The target was a DUF3144 domain-containing protein from Asticcacaulis, a member of a family of unknown function. The binder was a 122-residue nanobody, and residues are numbered sequentially along each chain as shown. Structures and outcomes alike were computed; no binding was tested in an experiment.

Target sequence: MAELTDHRFNELMIEHIELANGHLKEANAGQAGAALMHAAARFNAFVSSTQFVGGRVMLQSKDAHIDHYVNLYRQYLEGHYEEYAQNFAEYGRPNLGIPK

Starting nanobody sequence: QVQLVESGGGVVQAGGSLRLSCAASGSGFRLKDMAWYRQAPGNVRRLVAAISASGGTTNYEDSVRGRFTISRDNAENTVSLQMNSLKPEDTAIYYCNVHYIEKGSYDLKSSWGQGTQVTVSS

Co-folded model of the target and the binder:
């Protein structure tokens, strides 16, 4: 199976964002973002589990697999965070009702 | 919302050329990466060509590499697909897809054109 192009990968990402935006009808932006992060963690644990023959060996690899996903998320967040900062005046700060 | 207007489709003989164009319009947006897809009868929609927001990176389906060229004009908010040396297997509905940032939310969003028919006769 051929790997996804950047464009097709971005389309998949946009579909997830659209779902999270839909949740803003009933939740604030912070809650919608937390739900998305929780879902990603759940799915990532499932993906990791497919690489082992049993739970004992899976636990032995826990730190390596967790570090992999945390580092990947850090890279994504850094890129997007910098984009918002670099375009701050243009993007503005819409009131999304985010609790702290 | 960004609206897309596709043009340039039609019927052409094998070996011929067509140029598809897709113009984006709307209020308060900035285009990012863009692409052309196609869908032949009974098949899924497949990527044909993609171009990065800057225009510096392009990607092509293997079957069209060397024959098709994707380009963009950021001043006119358009993406185009120059299709040369057309073959009957290029017959499909061609769809423009753009990713964009919408003013107010600054989310990355996606919009699709309605499609334009390309028919290549032998």
């Amino acid at each position: 199976m051929a790997e996804l192009t950047d464009h097709r990968f971005n389309e998949l990402m946009i579909e997830h964002i659209e779902l999270a935006n839909g949740h803003l009808k009933e939740a604030n932006a912070g809650q919608a973002g937390a739900a998305l992060m929780h879902a990603a963690a759940r799915f990532n644990a499932f993906v990791s589990s497919t690489q082992f023959v049993g739970g004992r060996v899976m636990l032995q690899s826990k730190d390596a697999h967790i570090d992999h996903y945390v580092n990947l998320y850090r890279q994504y967040l850094e890129g997007h965070y910098e984009e918002y900062a670099q375009n701050f005046a243009e993007y503005g700060r819409p009131n999304l009702g985010i609790p702290k | 919302q960004v609206q897309l207007v596709e043009s340039g489709g039609g019927v052409v003989q094998a070996g011929g050329s067509l140029r598809l164009s897709c113009a984006a319009s709307g209020s308060g947006f900035r285009l990012k990466d863009m692409a052309w897809y196609r869908q032949a009868p009974g098949n899924v929609r497949r990527l044909v060509a993609a171009i990065s927001a800057s225009g510096g990176t392009t990607n092509y389906e293997d079957s069209v590499r060397g024959r098709f060229t994707i380009s963009r004009d950021n001043a006119e908010n358009t993406v185009s697909l120059q299709m040369n040396s057309l073959k009957p297997e290029d017959t499909a509905i061609y769809y423009c897809n753009v990713h964009y940032i919408e003013k107010g939310s600054y989310d990355l969003k996606s919009s699709w054109g309605q499609g334009t028919q390309v028919t290549v006769s032998s």

In its modelled pose, the starting nanobody lay across a mostly helical, acid-rich surface of the target. In CDR1, binder Arg30 and Lys32 formed salt bridges with target Glu90 and Glu83, and binder Asp33 hydrogen-bonded to target His7. That histidine was also lined by binder Ala35, Tyr37 and Ala50. In CDR3, binder His99 contacted target His7, Asn10, Glu11 and Ile14, while Ile101 and Tyr106 covered target Tyr91. Each variant below was built on the parent sequence, meaning the best design up to that point.

The first variant carried Ser110Leu in CDR3. Binder Ser110 hydrogen-bonded to target Glu11 and packed against target Ile14. With Ser110Leu, the predicted hold of the binder on the target loosened, and the parent sequence was kept. The variant's pose was too uncertain to read new contacts. A plausible reason is that leucine's nonpolar side chain could not replace the polar contact with Glu11.

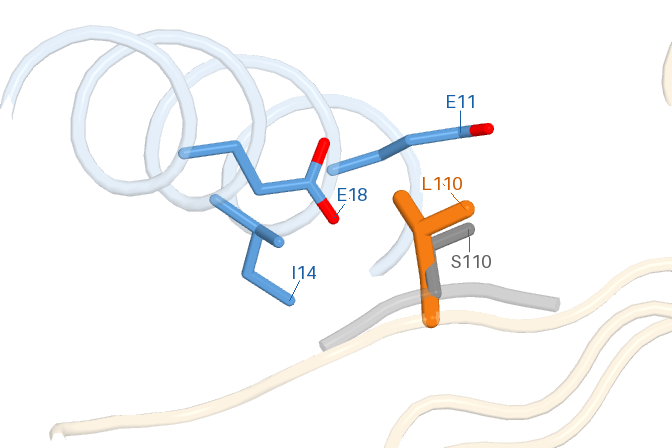
Ser110Leu in close-up, with the old side chain in gray, the new one in orange and target residues Glu11, Ile14 and Glu18 in blue. The close-ups each come from a single predicted structure, whose polar contacts are dashed; a bond that most other predictions lack is treated as absent in the text.

The next variant combined two CDR1 changes, Arg30Lys and Asp33Glu. Binder Arg30 bound target Glu90 through a salt bridge and hydrogen-bonded to target Tyr91; binder Asp33 hydrogen-bonded to target His7. The likely effect of the pair was weaker predicted binding, so neither change was carried forward. No reliable pose was available. Both changes preserved charge, so the size and shape of the side chains may have mattered, but the two effects could not be separated.

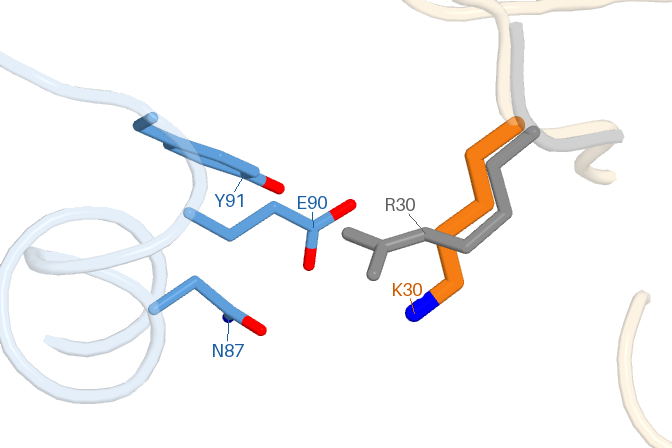
Arg30Lys in close-up, with the variant laid onto the earlier design's pose beside target residues Asn87, Glu90 and Tyr91.

Tyr106Met and Leu108Val were then tried together in CDR3. The backbone of binder Tyr106 hydrogen-bonded to target Tyr84, and its side chain hydrogen-bonded to the backbone of target Glu90 and packed on Glu90 and Tyr91. Binder Leu108 packed on target Ile14. Against the target, the double variant was predicted to perform worse than the parent sequence, which remained in place. The new contacts could not be modelled with confidence. Methionine lacks tyrosine's ring and hydroxyl, and valine is smaller than leucine; either loss may have contributed.

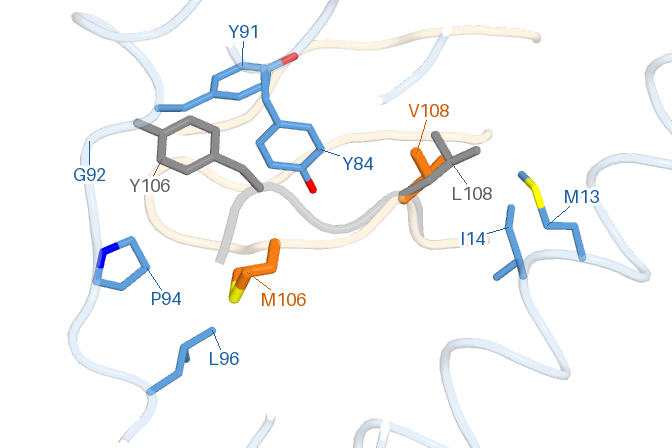
Tyr106Met and Leu108Val in close-up, laid onto the earlier design's pose, with target residues including Ile14, Tyr84, Tyr91 and Pro94.

Tyr106Arg changed the same tyrosine alone, with the same contacts to target Tyr84, Glu90 and Tyr91 at stake. It was predicted to render the binder less potent than the parent sequence, and was dropped. Again the pose was too uncertain to show what arginine touched. Its positive charge might have been expected to suit nearby Glu90, but this apparently did not make up for the lost aromatic ring.

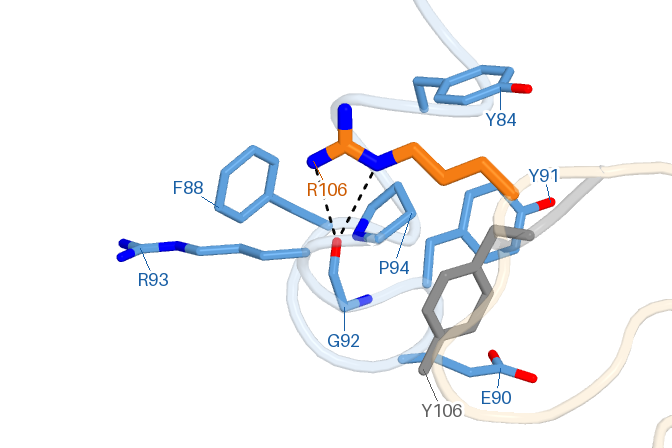
Tyr106Arg in close-up, with target residues including Tyr84, Glu90, Tyr91 and Pro94.

Asp107Gly removed a CDR3 side chain that hydrogen-bonded to target Asn21. The way I see it, this change was a predicted gain for binding, and it was carried forward. The backbone of binder Gly107 now hydrogen-bonded to target Tyr84, while that of Tyr106 switched from Tyr84 to Asn21. Binder Gly104 gained a backbone-to-backbone hydrogen bond with target Tyr91, and binder Lys103 packed on target Gly92. Arg30 lost its hydrogen bond to Tyr91. Glycine's flexibility may have helped the loop resettle.

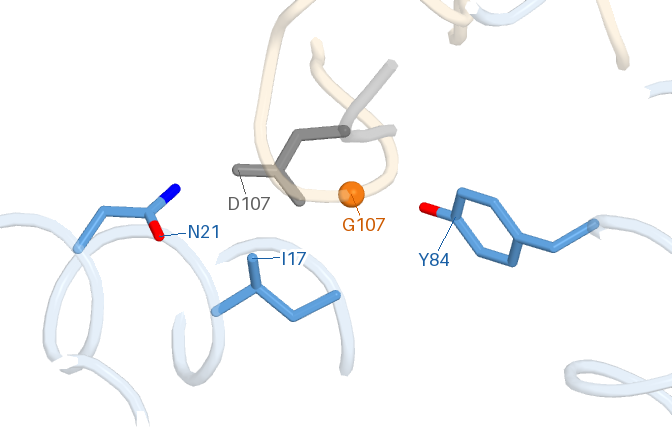
Asp107Gly in close-up, with target residues Ile17, Asn21 and Tyr84.

Asn59Gly, in CDR2, replaced a residue that packed on target Thr5. With this change, the predicted hold of the binder on the target tightened, and glycine joined the parent sequence. Gly59 itself made only slight contact with target Met1, Glu3 and Leu4. Around it, binder Leu47 moved from Thr5 to Leu4 and binder Ala50 packed on Glu3, although binder Asp33 came close to the like-charged Glu3. The smaller residue may have made room for its neighbors.

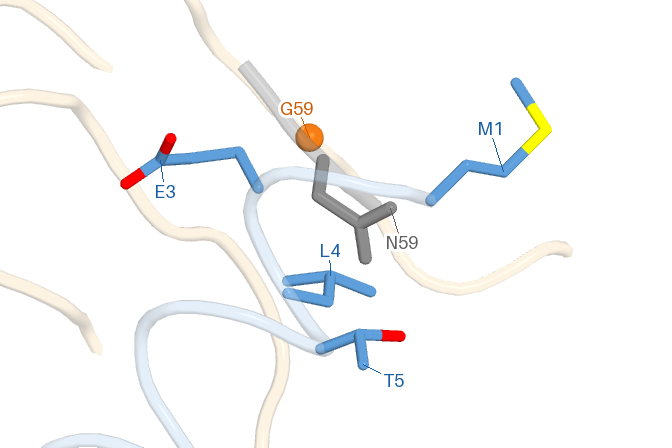
Asn59Gly in close-up, with target residues Met1, Glu3, Leu4 and Thr5.

Ile101Leu and Tyr106Ile formed the next CDR3 pair. Binder Ile101 packed on target Tyr91; binder Tyr106 now packed on target Leu24, Ala29 and Pro94, with its backbone hydrogen-bonded to Asn21. The likely effect of the pair was much weaker predicted binding, and the parent sequence stood. Leu101 still packed on Tyr91, but Ile106 reached only Pro94 and Leu96, and the backbone bond to Asn21 was gone. The loss of the larger aromatic side chain may explain much of this, though the pair was not separated.

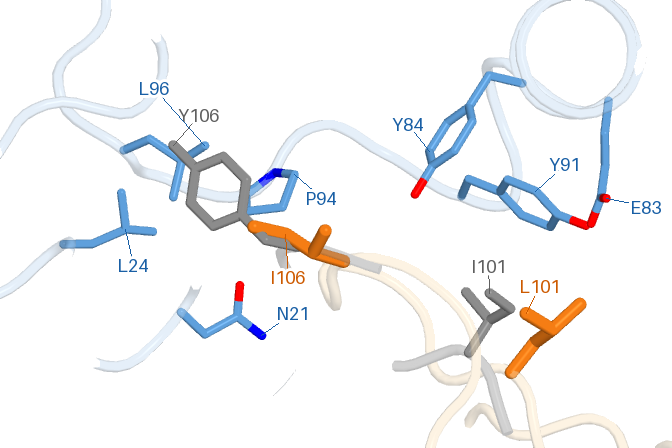
Tyr106Ile and Ile101Leu in close-up, with target residues including Asn21, Leu24, Tyr91, Pro94 and Leu96.

Lys32Ile, in CDR1, replaced the partner of target Glu83 in a salt bridge. Against the target, this variant was predicted to perform far worse than the parent sequence and was not retained. Ile32 made no lasting contact. Elsewhere, binder Arg30 lost a hydrogen bond to target Asn87 and binder Tyr106 lost its packing on Ala29, while binder Leu47 gained contact with His7. An uncharged side chain cannot pair with Glu83, which probably accounts for part of the loss.

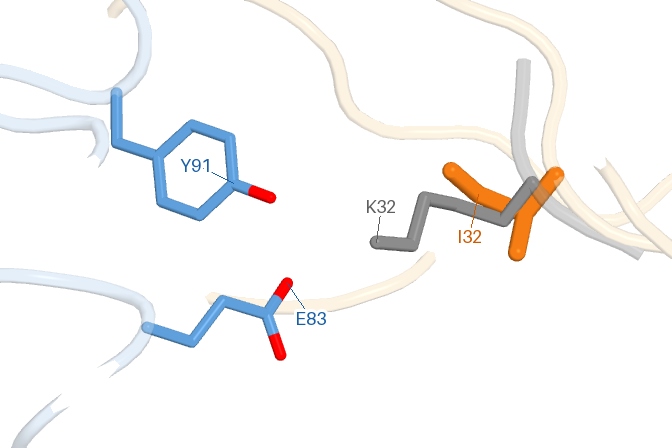
Lys32Ile in close-up, with target residues Glu83 and Tyr91.

Ile51Leu and Thr58Asp were paired in CDR2, where both original residues only grazed target Glu3. The pair was predicted to render the binder far less potent than the parent sequence, which was kept. Leu51 had no steady contact. The side chain of Asp58 hydrogen-bonded to the backbone of target His7 but sat near the like-charged Asp6. Binder Leu47 shifted from Leu4 to Thr5, and Ala50 lost Glu3. Repulsion between acids may have contributed, but the changes were not tested apart.

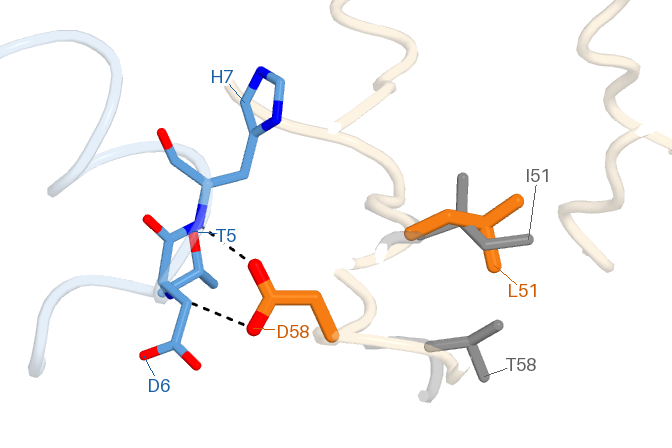
Thr58Asp and Ile51Leu in close-up, with the old binder laid onto the new pose beside target residues Thr5, Asp6 and His7.

Ser110Gly returned to the CDR3 serine that hydrogen-bonded to target Glu11 and packed on Ile14. As I read it, this change was a predicted loss for binding, and serine stayed. Gly110 made only slight contact with target Ile14 and Glu18, and binder His99 also lost its hydrogen bond to Glu11. Without a side chain, glycine could not supply the polar contact that serine had made.

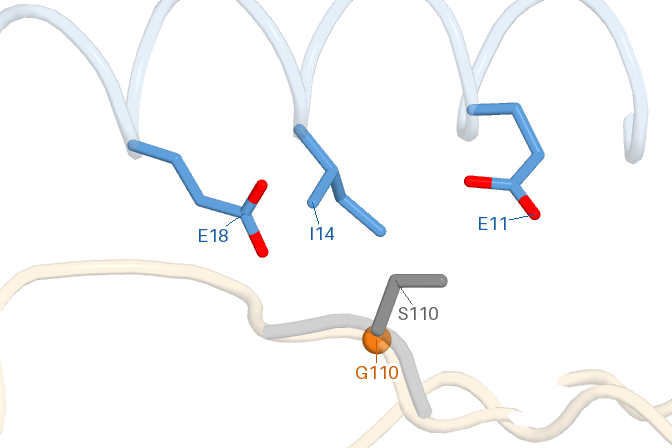
Ser110Gly in close-up, with target residues Glu11, Ile14 and Glu18.

Leu108Met and Ser110Arg were introduced together in CDR3. Binder Leu108 packed on target Ile14, as did Ser110, which also hydrogen-bonded to Glu11. With both changes, the predicted hold on the target tightened, and both were carried forward. Met108 packed on target Met13 as well as Ile14. Arg110 formed salt bridges with target Glu11, Glu15 and Glu18. Binder Tyr37 gained a hydrogen bond to His7 as Asp33 lost its own, and Gly107 lost its bond to Tyr84. Arginine's positive charge plausibly suited the three glutamates, though the share of each change is unknown.

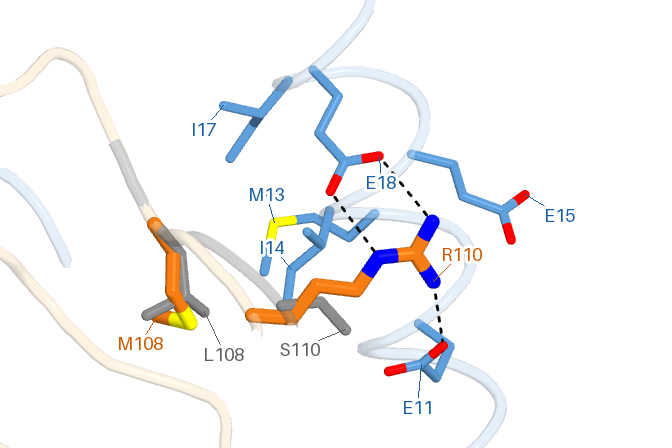
Ser110Arg and Leu108Met in close-up, with target residues including Glu11, Met13, Ile14, Glu15 and Glu18.

Gly59Leu put a large nonpolar side chain where glycine had lightly touched target Met1, Glu3 and Leu4. The likely effect was weaker predicted binding, and glycine was retained. Leu59 packed on target Thr5, but binder Ala50 lost Glu3 and Leu47 lost Arg8; Asp33 also moved away from Glu3. The added bulk may have disturbed these neighbors.

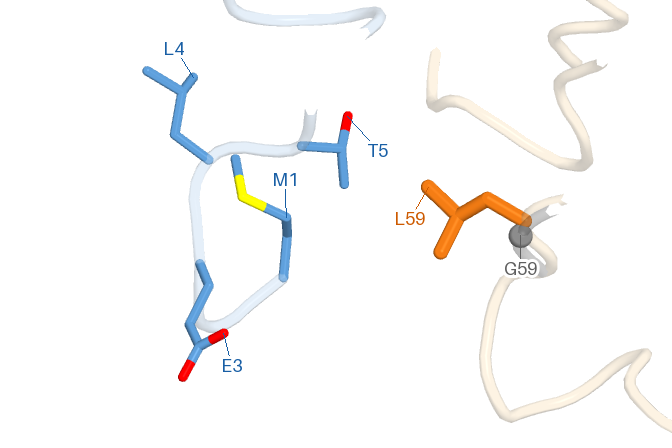
Gly59Leu in close-up, with target residues Met1, Glu3, Leu4 and Thr5.

Ser52Tyr and Gly59Ser were combined in CDR2. The backbone of binder Ser52 hydrogen-bonded to target Glu3, while Gly59 made its slight contacts nearby. Against the target, the pair was predicted to perform far worse than the parent sequence, and neither change was kept. Tyr52 packed on target Asp6 and His7 and hydrogen-bonded through its side chain to the backbone of His7. Ser59 had no steady contact, Leu47 moved from Leu4 to Thr5, and Arg30 no longer packed on Tyr91. Tyrosine's bulk may have cost more than its new contacts returned, but the pair was not split.

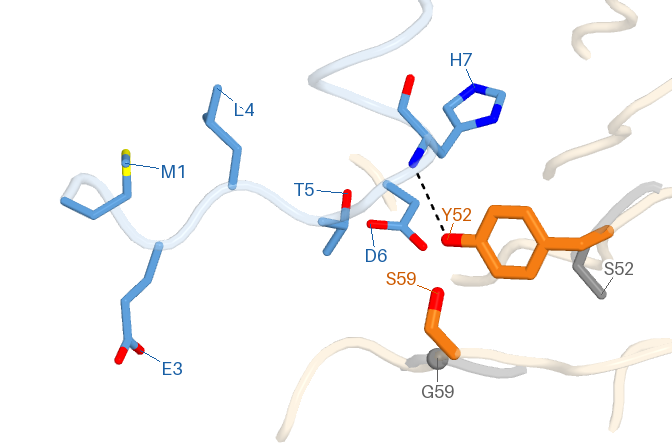
Ser52Tyr and Gly59Ser in close-up, with target residues including Glu3, Leu4, Thr5, Asp6 and His7.

Glu102Gln neutralized an acidic CDR3 residue that only brushed target Tyr91. It was predicted to leave the binder about as potent as the parent sequence, and glutamate was kept. Gln102 touched Tyr91 just as lightly, and the backbone of binder Gly107 regained its hydrogen bond to Tyr84. With so little contact at position 102, a change of charge there probably mattered little.

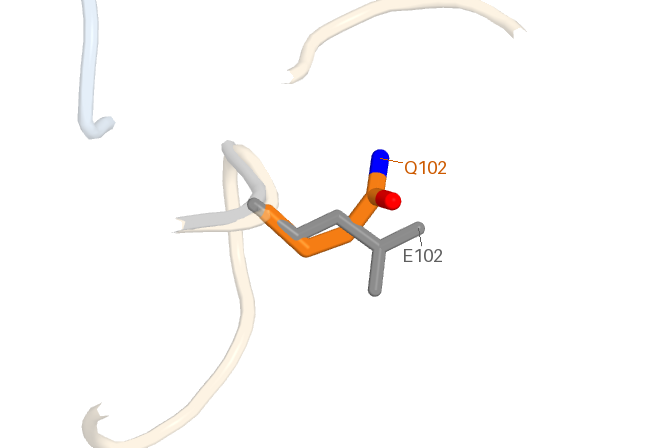
Glu102Gln in close-up, with no target residue near enough to be drawn.

Gly59Asp placed an acid at the CDR2 glycine, which had lightly touched target Met1, Glu3 and Leu4. In my reading, this was a predicted loss for binding, and the parent sequence was unchanged. Asp59 packed on target Thr5 and binder Tyr37 hydrogen-bonded to Arg8, but Leu47 lost Leu4 and Ala50 lost Glu3. As with leucine, the larger side chain may have displaced its neighbors.

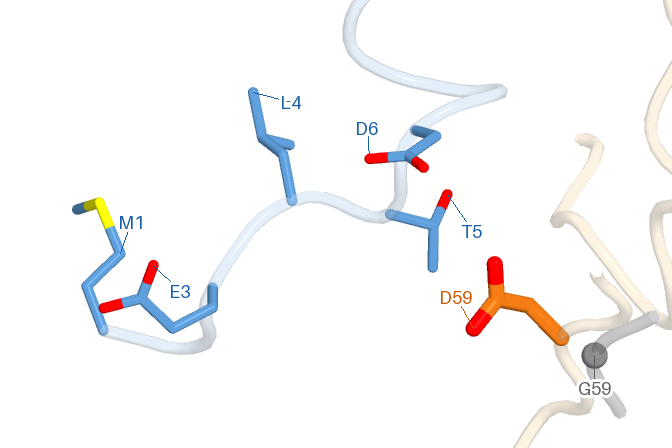
Gly59Asp in close-up, with target residues Met1, Glu3, Leu4, Thr5 and Asp6.

Ala50Gly and Gly107Leu joined a CDR2 change to a CDR3 change. Binder Ala50 packed on target Glu3 and His7; Gly107 lightly touched Ile17 and Tyr84. With both changes, the predicted hold on the target loosened greatly, and neither was carried forward. Gly50 barely met His7, and contacts from binder Ser52 and Thr57 to Glu3 disappeared. Leu107 packed on target Asn21 and Leu24, and Tyr106 gained contacts with Tyr84 and Tyr91. These gains evidently did not offset the losses, which may stem partly from glycine's missing methyl group.

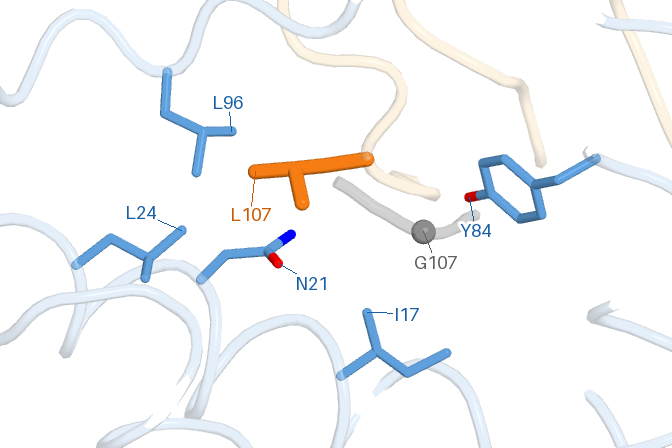
Gly107Leu in close-up, with target residues Ile17, Asn21, Leu24, Tyr84 and Leu96.

The best design overall therefore carried Asn59Gly, Asp107Gly, Leu108Met and Ser110Arg. It was predicted to bind far better than the starting nanobody, with moderate confidence in its modelled interface.

Final nanobody sequence: QVQLVESGGGVVQAGGSLRLSCAASGSGFRLKDMAWYRQAPGNVRRLVAAISASGGTTGYEDSVRGRFTISRDNAENTVSLQMNSLKPEDTAIYYCNVHYIEKGSYGMKRSWGQGTQVTVSS

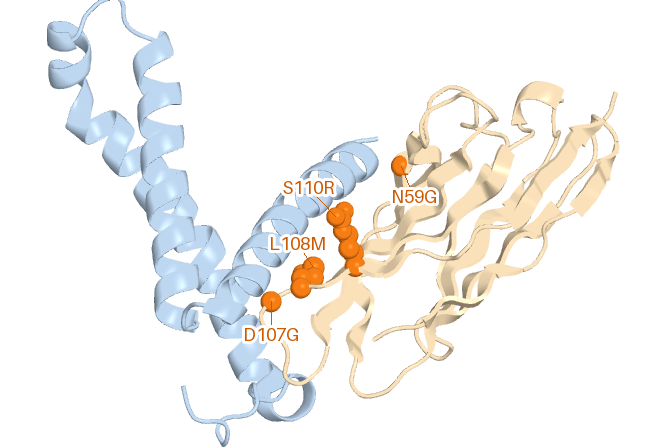
The whole final complex, with the target in pale blue, the binder in pale orange and the side chains that differ from the start as orange spheres.

Taken together, the predictions favored a binder that answered this target's acidic surface with positive charge. Lys32 was best kept to pair with target Glu83, and the one neutral replacement was costly. Arg30 served Glu90, and even lysine did not improve on it, though that test also altered Asp33. At position 110, arginine facing Glu11, Glu15 and Glu18 was favored, while leucine and glycine fell short of serine; arginine's benefit was seen only alongside Leu108Met.

Position 106 called for a large aromatic side chain: arginine alone was worse, and methionine and isoleucine failed in pairs. Position 108 suited a nonpolar residue that could reach Ile14, with methionine reaching Met13 too. Position 107 favored glycine over aspartate, while leucine there was tested only alongside Ala50Gly. Position 59 also favored glycine: asparagine, leucine and aspartate were all worse, as was serine in a pair. Small residues at 50 and 52 supported contacts with Glu3, although glycine at 50 may have been too small. The features to avoid were bulk at position 59, the loss of positive charge near the target's glutamates and, more tentatively, new acids near Asp6.